# A minibinder against 2-C-methyl-D-erythritol 4-phosphate cytidylyltransferase

The target is bacterial 2-C-methyl-D-erythritol 4-phosphate cytidylyltransferase.

Target sequence: MKCGVIIVGAGQGTRLGYDLPKAFIPLGSKPLFQHSLDAFLAHSSFQEIVLVLPEKKCDLPKNDRVKIVAGGATRQDSVQAGLKALGVDCDTVFVHDAARPFVTKEILDRLLSAASESKNCIAAIPVTDTVKQTKSHKIIQTIDRSQLWLAQTPQVFSRSVLEEAFSKAQKEGWEGTDEASLVEKLGIPVHIVPGDARNIKITTPQDLQLAQVLLHTNEP

Starting binder sequence: QSREERKEKRLYDINVQMQDLYSELREFLKDNPDLDEEDQKYIKRTVRRANRLRREFRRVMAA

Predicted complex (target, then binder):
Amino acid sequence: MKCGVIIVGAGQGTRLGYDLPKAFIPLGSKPLFQHSLDAFLAHSSFQEIVLVLPEKKCDLPKNDRVKIVAGGATRQDSVQAGLKALGVDCDTVFVHDAARPFVTKEILDRLLSAASESKNCIAAIPVTDTVKQTKSHKIIQTIDRSQLWLAQTPQVFSRSVLEEAFSKAQKEGWEGTDEASLVEKLGIPVHIVPGDARNIKITTPQDLQLAQVLLHTNEP
Amino acid sequence: QSREERKEKRLYDINVQMQDLYSELREFLKDNPDLDEEDQKYIKRTVRRANRLRREFRRVMAA
Repeated sequence: MKCGVIIVGAGQGTRLGYDLPKAFIPLGSKPLFQHSLDAFLAHSSFQEIVLVLPEKKCDLPKNDRVKIVAGGATRQDSVQAGLKALGVDCDTVFVHDAARPFVTKEILDRLLSAASESKNCIAAIPVTDTVKQTKSHKIIQTIDRSQLWLAQTPQVFSRSVLEEAFSKAQKEGWEGTDEASLVEKLGIPVHIVPGDARNIKITTPQDLQLAQVLLHTNEP
Repeated sequence: QSREERKEKRLYDINVQMQDLYSELREFLKDNPDLDEEDQKYIKRTVRRANRLRREFRRVMAA
């Protein structure tokens, strides 16, 4: 099993109030993407990492483990660009949002263990809010949340499965919010491992404020 | 319940509690854009509660 990693960070920072790509927004002493990148670099299982950024290149010190490629028009296009840039000997692919700076070794190890058993897998956390199904702003029903989970990244797939998912998506116009949803459309099982509530995705100013609070709890 | 089932249930419950604390913090930060000294104390206490849960999560995972 040889793992390649795609870290996708091609989104804009405008929702966060910045006039620059989201991946480059500062979080503590380094840009947002660097936190995610450093988590994978600290783990010896990840010897090939593709960082997918907006068209602007970043001034990153040379690292033989890291390639930087430009993203596409959508997140889905950007993940596909990262997949095409991974070396052909990577048979297992991790996909991670650059905007999730607090991914942990424990999550990575759980996903690696699942992948070693030939499972396609994602990190996920329970749904805690009451979930209502609606039509035209009228409540139809309360959904039983006991079996509902919120998807996180990283997500891990066999390379051949992920390539088939993107091939079908291109041919049939499939659009998904994550890679697991494309794999599900192939009829291929996707499993979960326990994620971490701290593994938030930064999308709003409140998320960034929370991230700054969380960062300071783990620094001297 | 098997050992693995108890472990999974505990991890689930801890994740729920951590999410509740982070939701409280997120709402507090939204409602209080200018943090005073008492606000900072509240934030620190709530983060400490979340950190205790994270340590418990790690213990359960390692068991």

All structures and binding outcomes here are computational predictions, and none comes from an assay.

## Mutant 1: V47F

V47F is expected to weaken binding relative to the starting design, our first incumbent. On the binder's second helix, valine rests against target T217, and phenylalanine also reaches L214. Meanwhile, binder M18 loses target A197, so the bulky ring may be shifting the fit elsewhere.

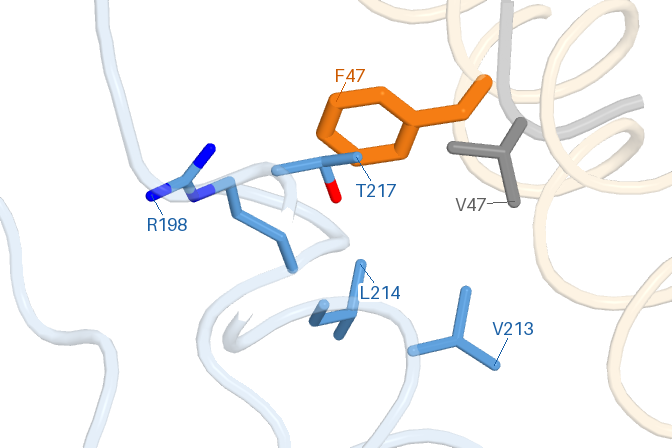
V47F near target V213, L214 and T217, with the old side chain gray, the new one orange and target residues blue. These views use one predicted model apiece and draw its polar contacts as dashes; the description keeps to bonds found in a majority of the models.

## Mutant 2: D20Y+I43V+F57H

The predicted effect of D20Y+I43V+F57H is favorable, and it becomes the incumbent. On the first helix, Y20 packs against target T128, which aspartate only grazed. On the second, V43 keeps the contact with target V213, while H57 hydrogen-bonds to the target's G195 backbone and lies against D196. Phenylalanine cannot make that bond, but the credit belongs to the set.

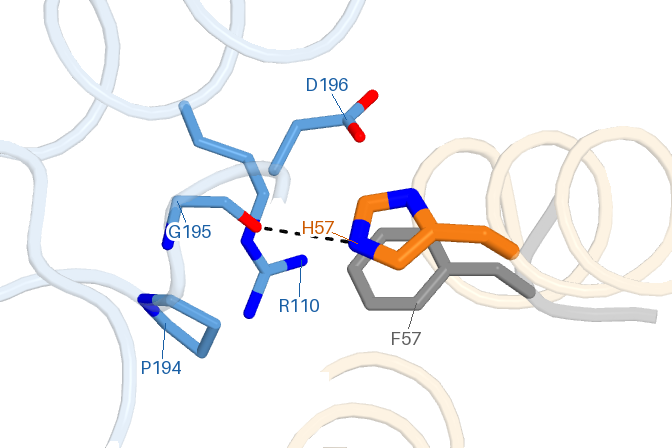
F57H beside target R110, P194, G195 and D196.

## Mutant 3: Y20N+Y22L+L29Q

Y20N+Y22L+L29Q makes predicted binding weaker. N20 all but leaves target T128, L22 gives up target R198 and L214, and Q29 loses target V213. All three thin the first helix's packing, a plausible shared cause.

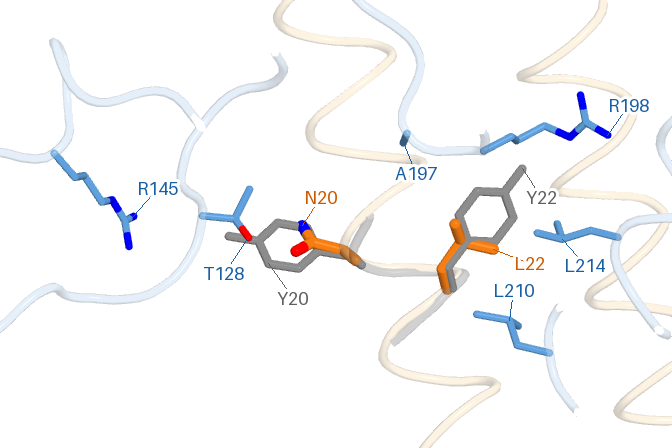
Y22L and Y20N with target T128, A197, R198, L210 and L214.

## Mutant 4: L11Y+Q19E

The computed affinity of L11Y+Q19E trails the incumbent's by a wide margin. Y11 gains a hydrogen bond to the target's G195 backbone, while binder N15 loses its own. E19 bonds to target T128 instead of the P126 backbone. Glutamate lacks glutamine's amide hydrogens and cannot donate to a backbone carbonyl, which may explain part of the loss.

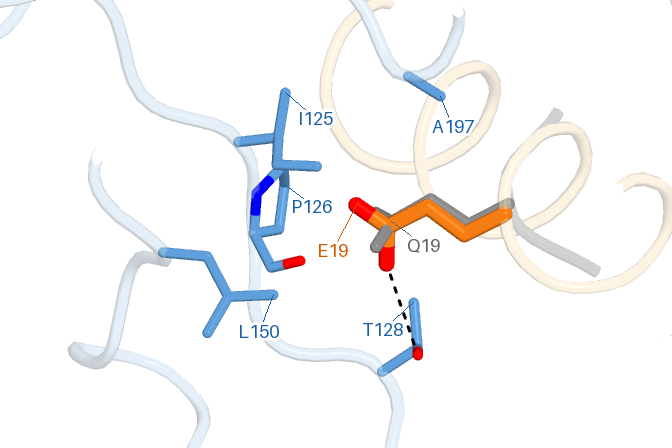
Q19E among target I125, P126, T128 and A197.

## Mutant 5: Y12A+Q19N+V47I

Y12A+Q19N+V47I greatly weakens modelled binding. Alanine removes the ring that covered target P126 and W149. The shorter N19 bonds to target T128, losing I125 and the P126 backbone. I47 adds target V213, but binder V43 loses it. The damage probably centers on P126, though either neighboring substitution could be responsible.

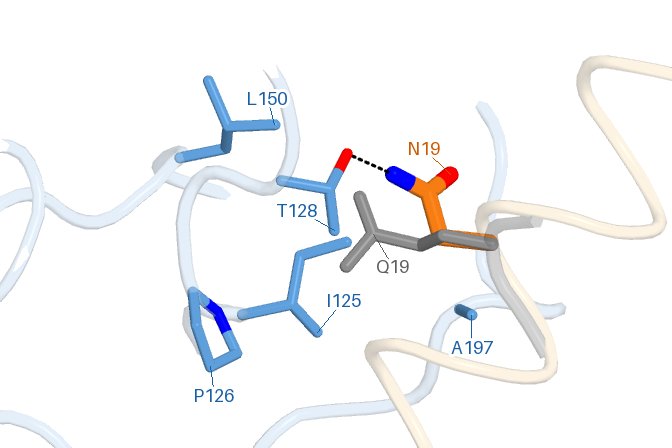
Q19N with target I125, P126 and T128.

## Mutant 6: Y12F+N51G+R58N

For Y12F+N51G+R58N, the model expects binding to hold, so the incumbent stays. F12 still covers target P126 and W149, suggesting that the hydroxyl is dispensable. G51 drops a hydrogen bond to the target's T217 backbone, and N58 drops the salt bridge with target E106. Neither link looks essential here.

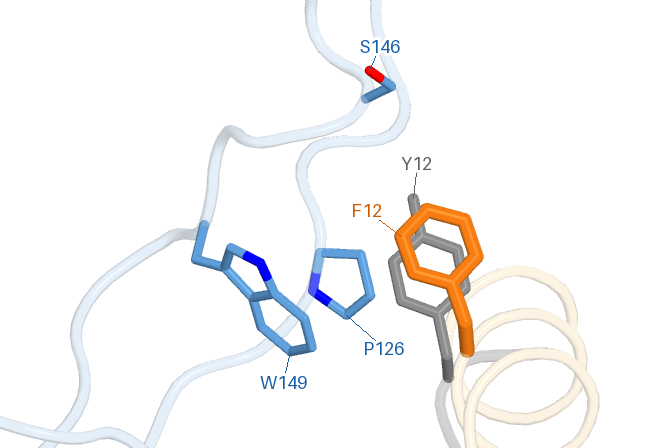
Y12F beside target P126, S146 and W149.

## Mutant 7: L11F+M18L

L11F+M18L is expected to weaken binding. F11 loses the leucine's hold on target P194, and branched L18 scarcely reaches target A197, where flexible methionine packed. Binder N15 also loses its bond to the target's G195 backbone. Keeping side chains hydrophobic apparently does not preserve this fit.

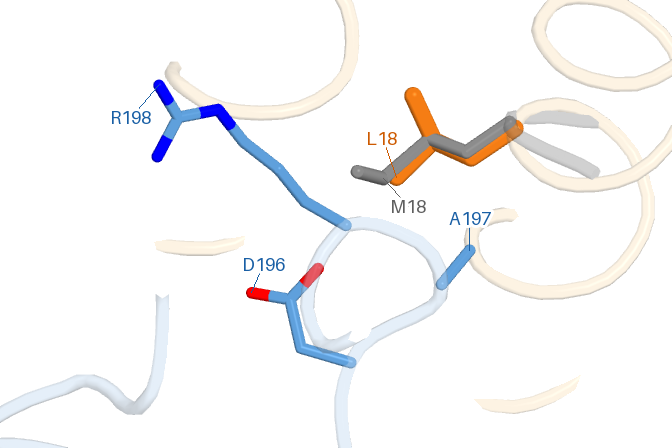
M18L near target D196, A197 and R198.

## Mutant 8: E8D+L25Q

The predicted effect of E8D+L25Q is strongly unfavorable. D8 stays on target P194 and gains a salt bridge with R110, while Q25 still touches target L210. The contacts do not explain the drop. One possibility is the cost of burying a polar amide against a leucine.

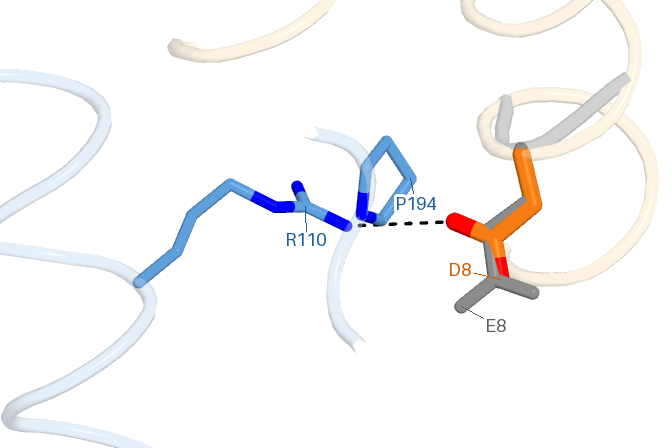
E8D with target R110 and P194.

## Mutant 9: E4L+L11N+R26K

E4L+L11N+R26K makes predicted binding little different and is not kept. L4 gives up a salt bridge with target R110, and N11 still meets target P194. K26 preserves the salt bridge with target D207, suggesting that either positive side chain can serve there.

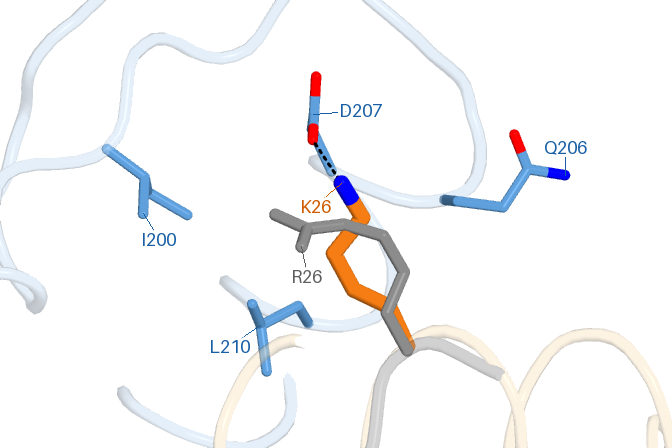
R26K near target Q206, D207 and L210.

## Mutant 10: Y22I

The computed affinity of Y22I falls short of the incumbent's. Tyrosine spans target A197, R198, L210 and L214, whereas isoleucine reaches only A197. Binder N15 also loses its bonds to the target's G195 and A197 backbone. A short, branched side chain seems to leave this pocket underfilled with nothing to compensate.

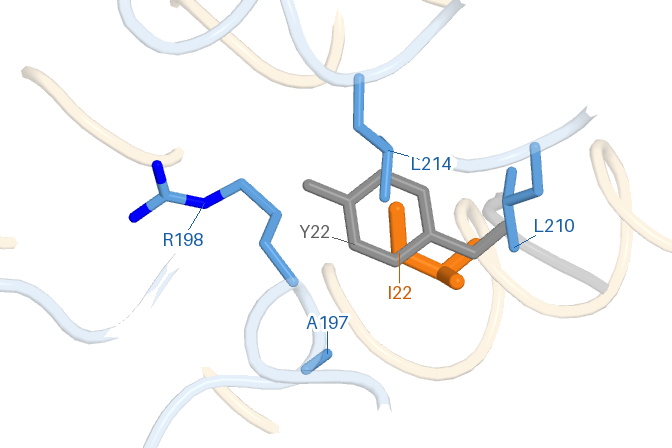
Y22I among target A197, R198, L210 and L214.

## Mutant 11: Y22Q

Y22Q leaves modelled binding about unchanged, and tyrosine stays. Glutamine also gives up much of the ring's packing, but it keeps target L210 and hydrogen-bonds to the A197 backbone. That bond, unavailable to isoleucine, may offset the loss.

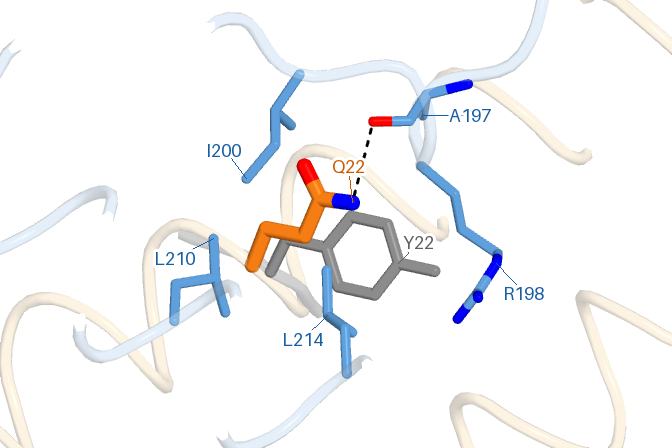
Y22Q with target A197, R198, L210 and L214.

## Mutant 12: Y20R

For Y20R, the model expects binding to hold, and the incumbent remains. Arginine makes no lasting target contact, so the tyrosine's packing on target T128 seems to contribute little. This argues against position 20 as the main source of the gain in mutant 2.

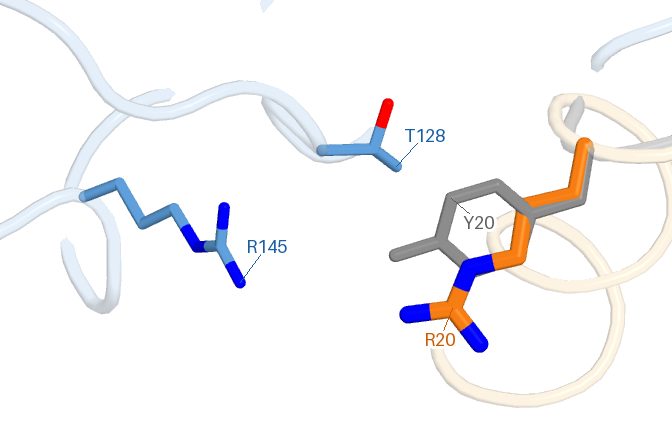
Y20R near target T128 and R145.

## Mutant 13: L29F

L29F is expected to improve binding and becomes the incumbent. Leucine touched Q209 and V213 on a target helix, and phenylalanine lies against Q209 and L210. Binder R26 gains target L210 too, and binder V47 picks up V213. The larger ring plausibly tightens packing along this hydrophobic face.

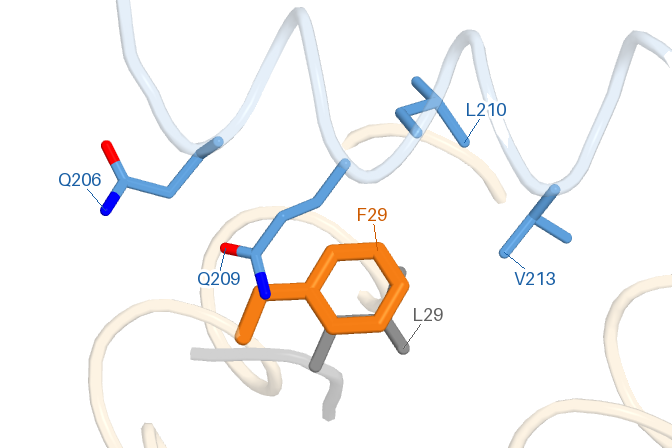
L29F beside target Q209, L210 and V213.

## Mutant 14: Y22W+F29L+N51D

The predicted effect of Y22W+F29L+N51D is heavily unfavorable. W22 bonds to the target's A197 backbone but loses R198. L29 retains only target Q209, and D51 loses the hydrogen bond to target T217. Undoing L29F probably costs something, while the shares of the bulky indole and the new charge are unknown.

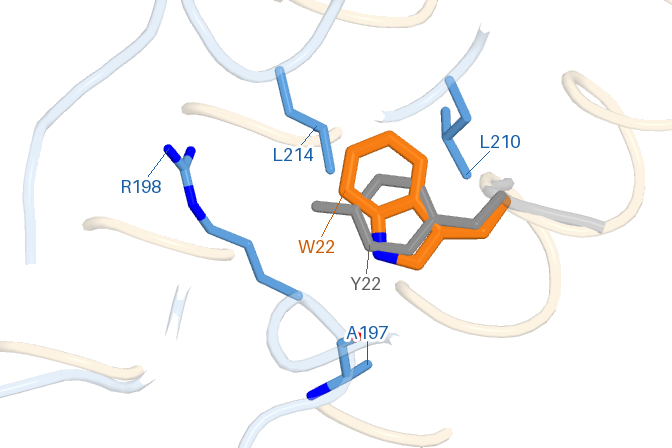
Y22W among target A197, R198, L210 and L214.

## Mutant 15: Y22Q+V47A+H57F

Y22Q+V47A+H57F makes predicted binding roughly the same and is not adopted. Q22 again trades packing for a bond to the target's A197 backbone. A47 only brushes target V213 and T217, and F57 keeps target D196 without the G195 bond. Unless effects cancel, neither the valine nor the histidine is essential.

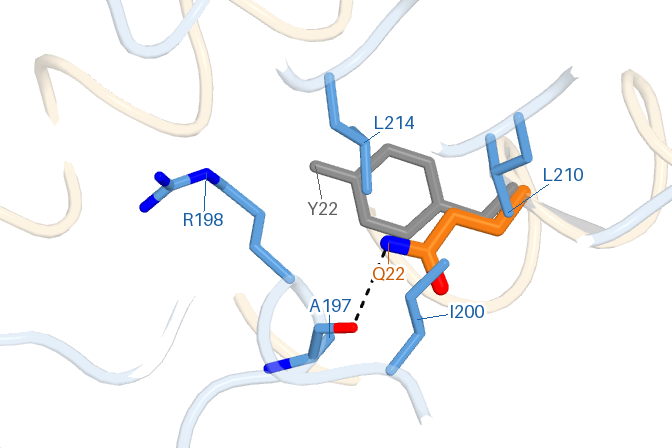
Y22Q near target A197, R198, L210 and L214.

## Mutant 16: N15D+R55H

The computed affinity of N15D+R55H trails the incumbent's. D15 loses target P126 and the G195 backbone bond, and puts a negative charge beside target D196. H55 gives up a salt bridge with target E219. Both changes look electrostatically costly, and their effects cannot be separated.

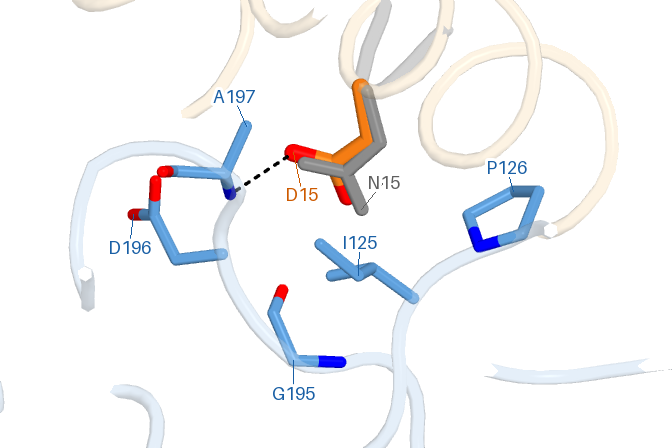
N15D with target P126, G195, D196 and A197.

## Mutant 17: R54H+A62N

R54H+A62N strengthens modelled binding and becomes the incumbent. Binder R54 held a positive charge close to target R198. Histidine, usually neutral, keeps that packing and hydrogen-bonds to target D196 rather than N218. Near the binder's C-terminus, N62 bonds to target E106, where alanine had no lasting contact. Reduced repulsion, the new bonds or both could account for the gain.

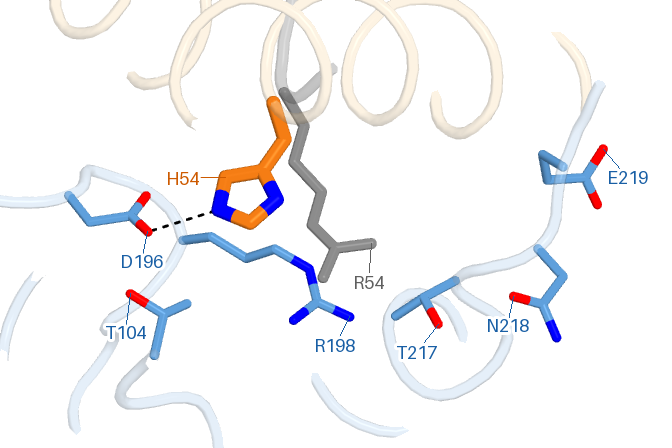
R54H near target D196, R198 and N218.

## Mutant 18: K7Y+Y22Q+R55H

For K7Y+Y22Q+R55H, the model expects binding to fall. Y7 removes a like charge near target R110 but finds no partner, and H55 remains peripheral. Q22 makes its usual bond to the target's A197 backbone, while binder H54 loses its bond to target D196 and binder F29 loses target L210. Y22Q was tolerated earlier, so its companions or the changed background may be responsible.

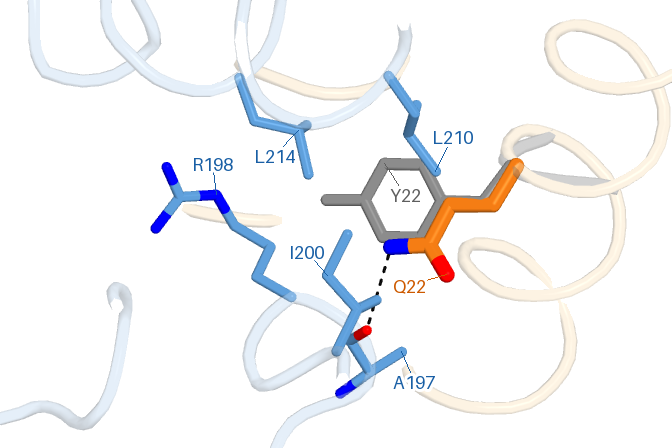
Y22Q beside target A197, R198, L210 and L214.

## What this target wants from a binder

The best design is mutant 17, which carries D20Y+L29F+I43V+R54H+F57H+A62N. It is predicted to bind far better than the starting design, with a confidently modelled interface.

Final binder sequence: QSREERKEKRLYDINVQMQYLYSELREFFKDNPDLDEEDQKYVKRTVRRANRLHREHRRVMNA

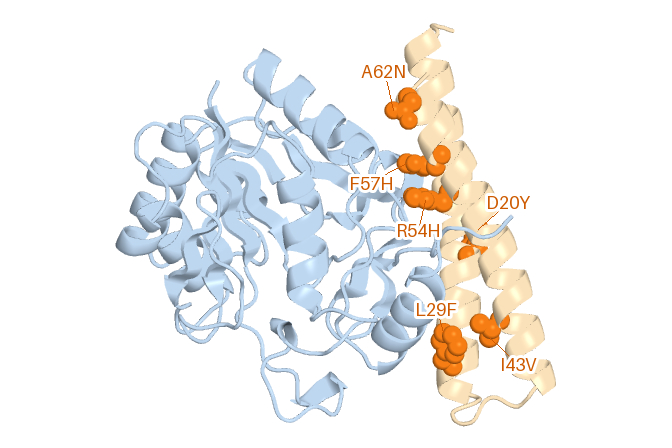
The final complex, with the target pale blue, the binder pale orange and side chains that differ from the start as orange spheres.

The predictions favor close packing on the target helix bearing L210, V213 and L214. Phenylalanine at binder position 29 is the only improvement traced to one substitution. Position 22 takes tyrosine, or glutamine in some backgrounds, and position 26 takes a positive charge facing target D207. Position 47 is best kept small. Leucine at 25 and methionine at 18 look worth keeping, though neither was changed alone.

Around target P126 and W149, the predictions favor an aromatic ring at binder position 12. They also favor the neutral amides N15 and Q19, which bond to the target backbone at G195 and A197, and at P126, respectively. On the second helix, H54 facing target D196 and R198 is favored together with N62 facing target E106. Position 20 appears more forgiving.

The changes to avoid are isoleucine at binder position 22 and phenylalanine at 47. Evidence from combinations also counts against acids at 15 or 19, aromatics at 11, and glutamine at 25 or 29. A new contact is not enough by itself, since several mutants gain a hydrogen bond or salt bridge and are still predicted to bind worse.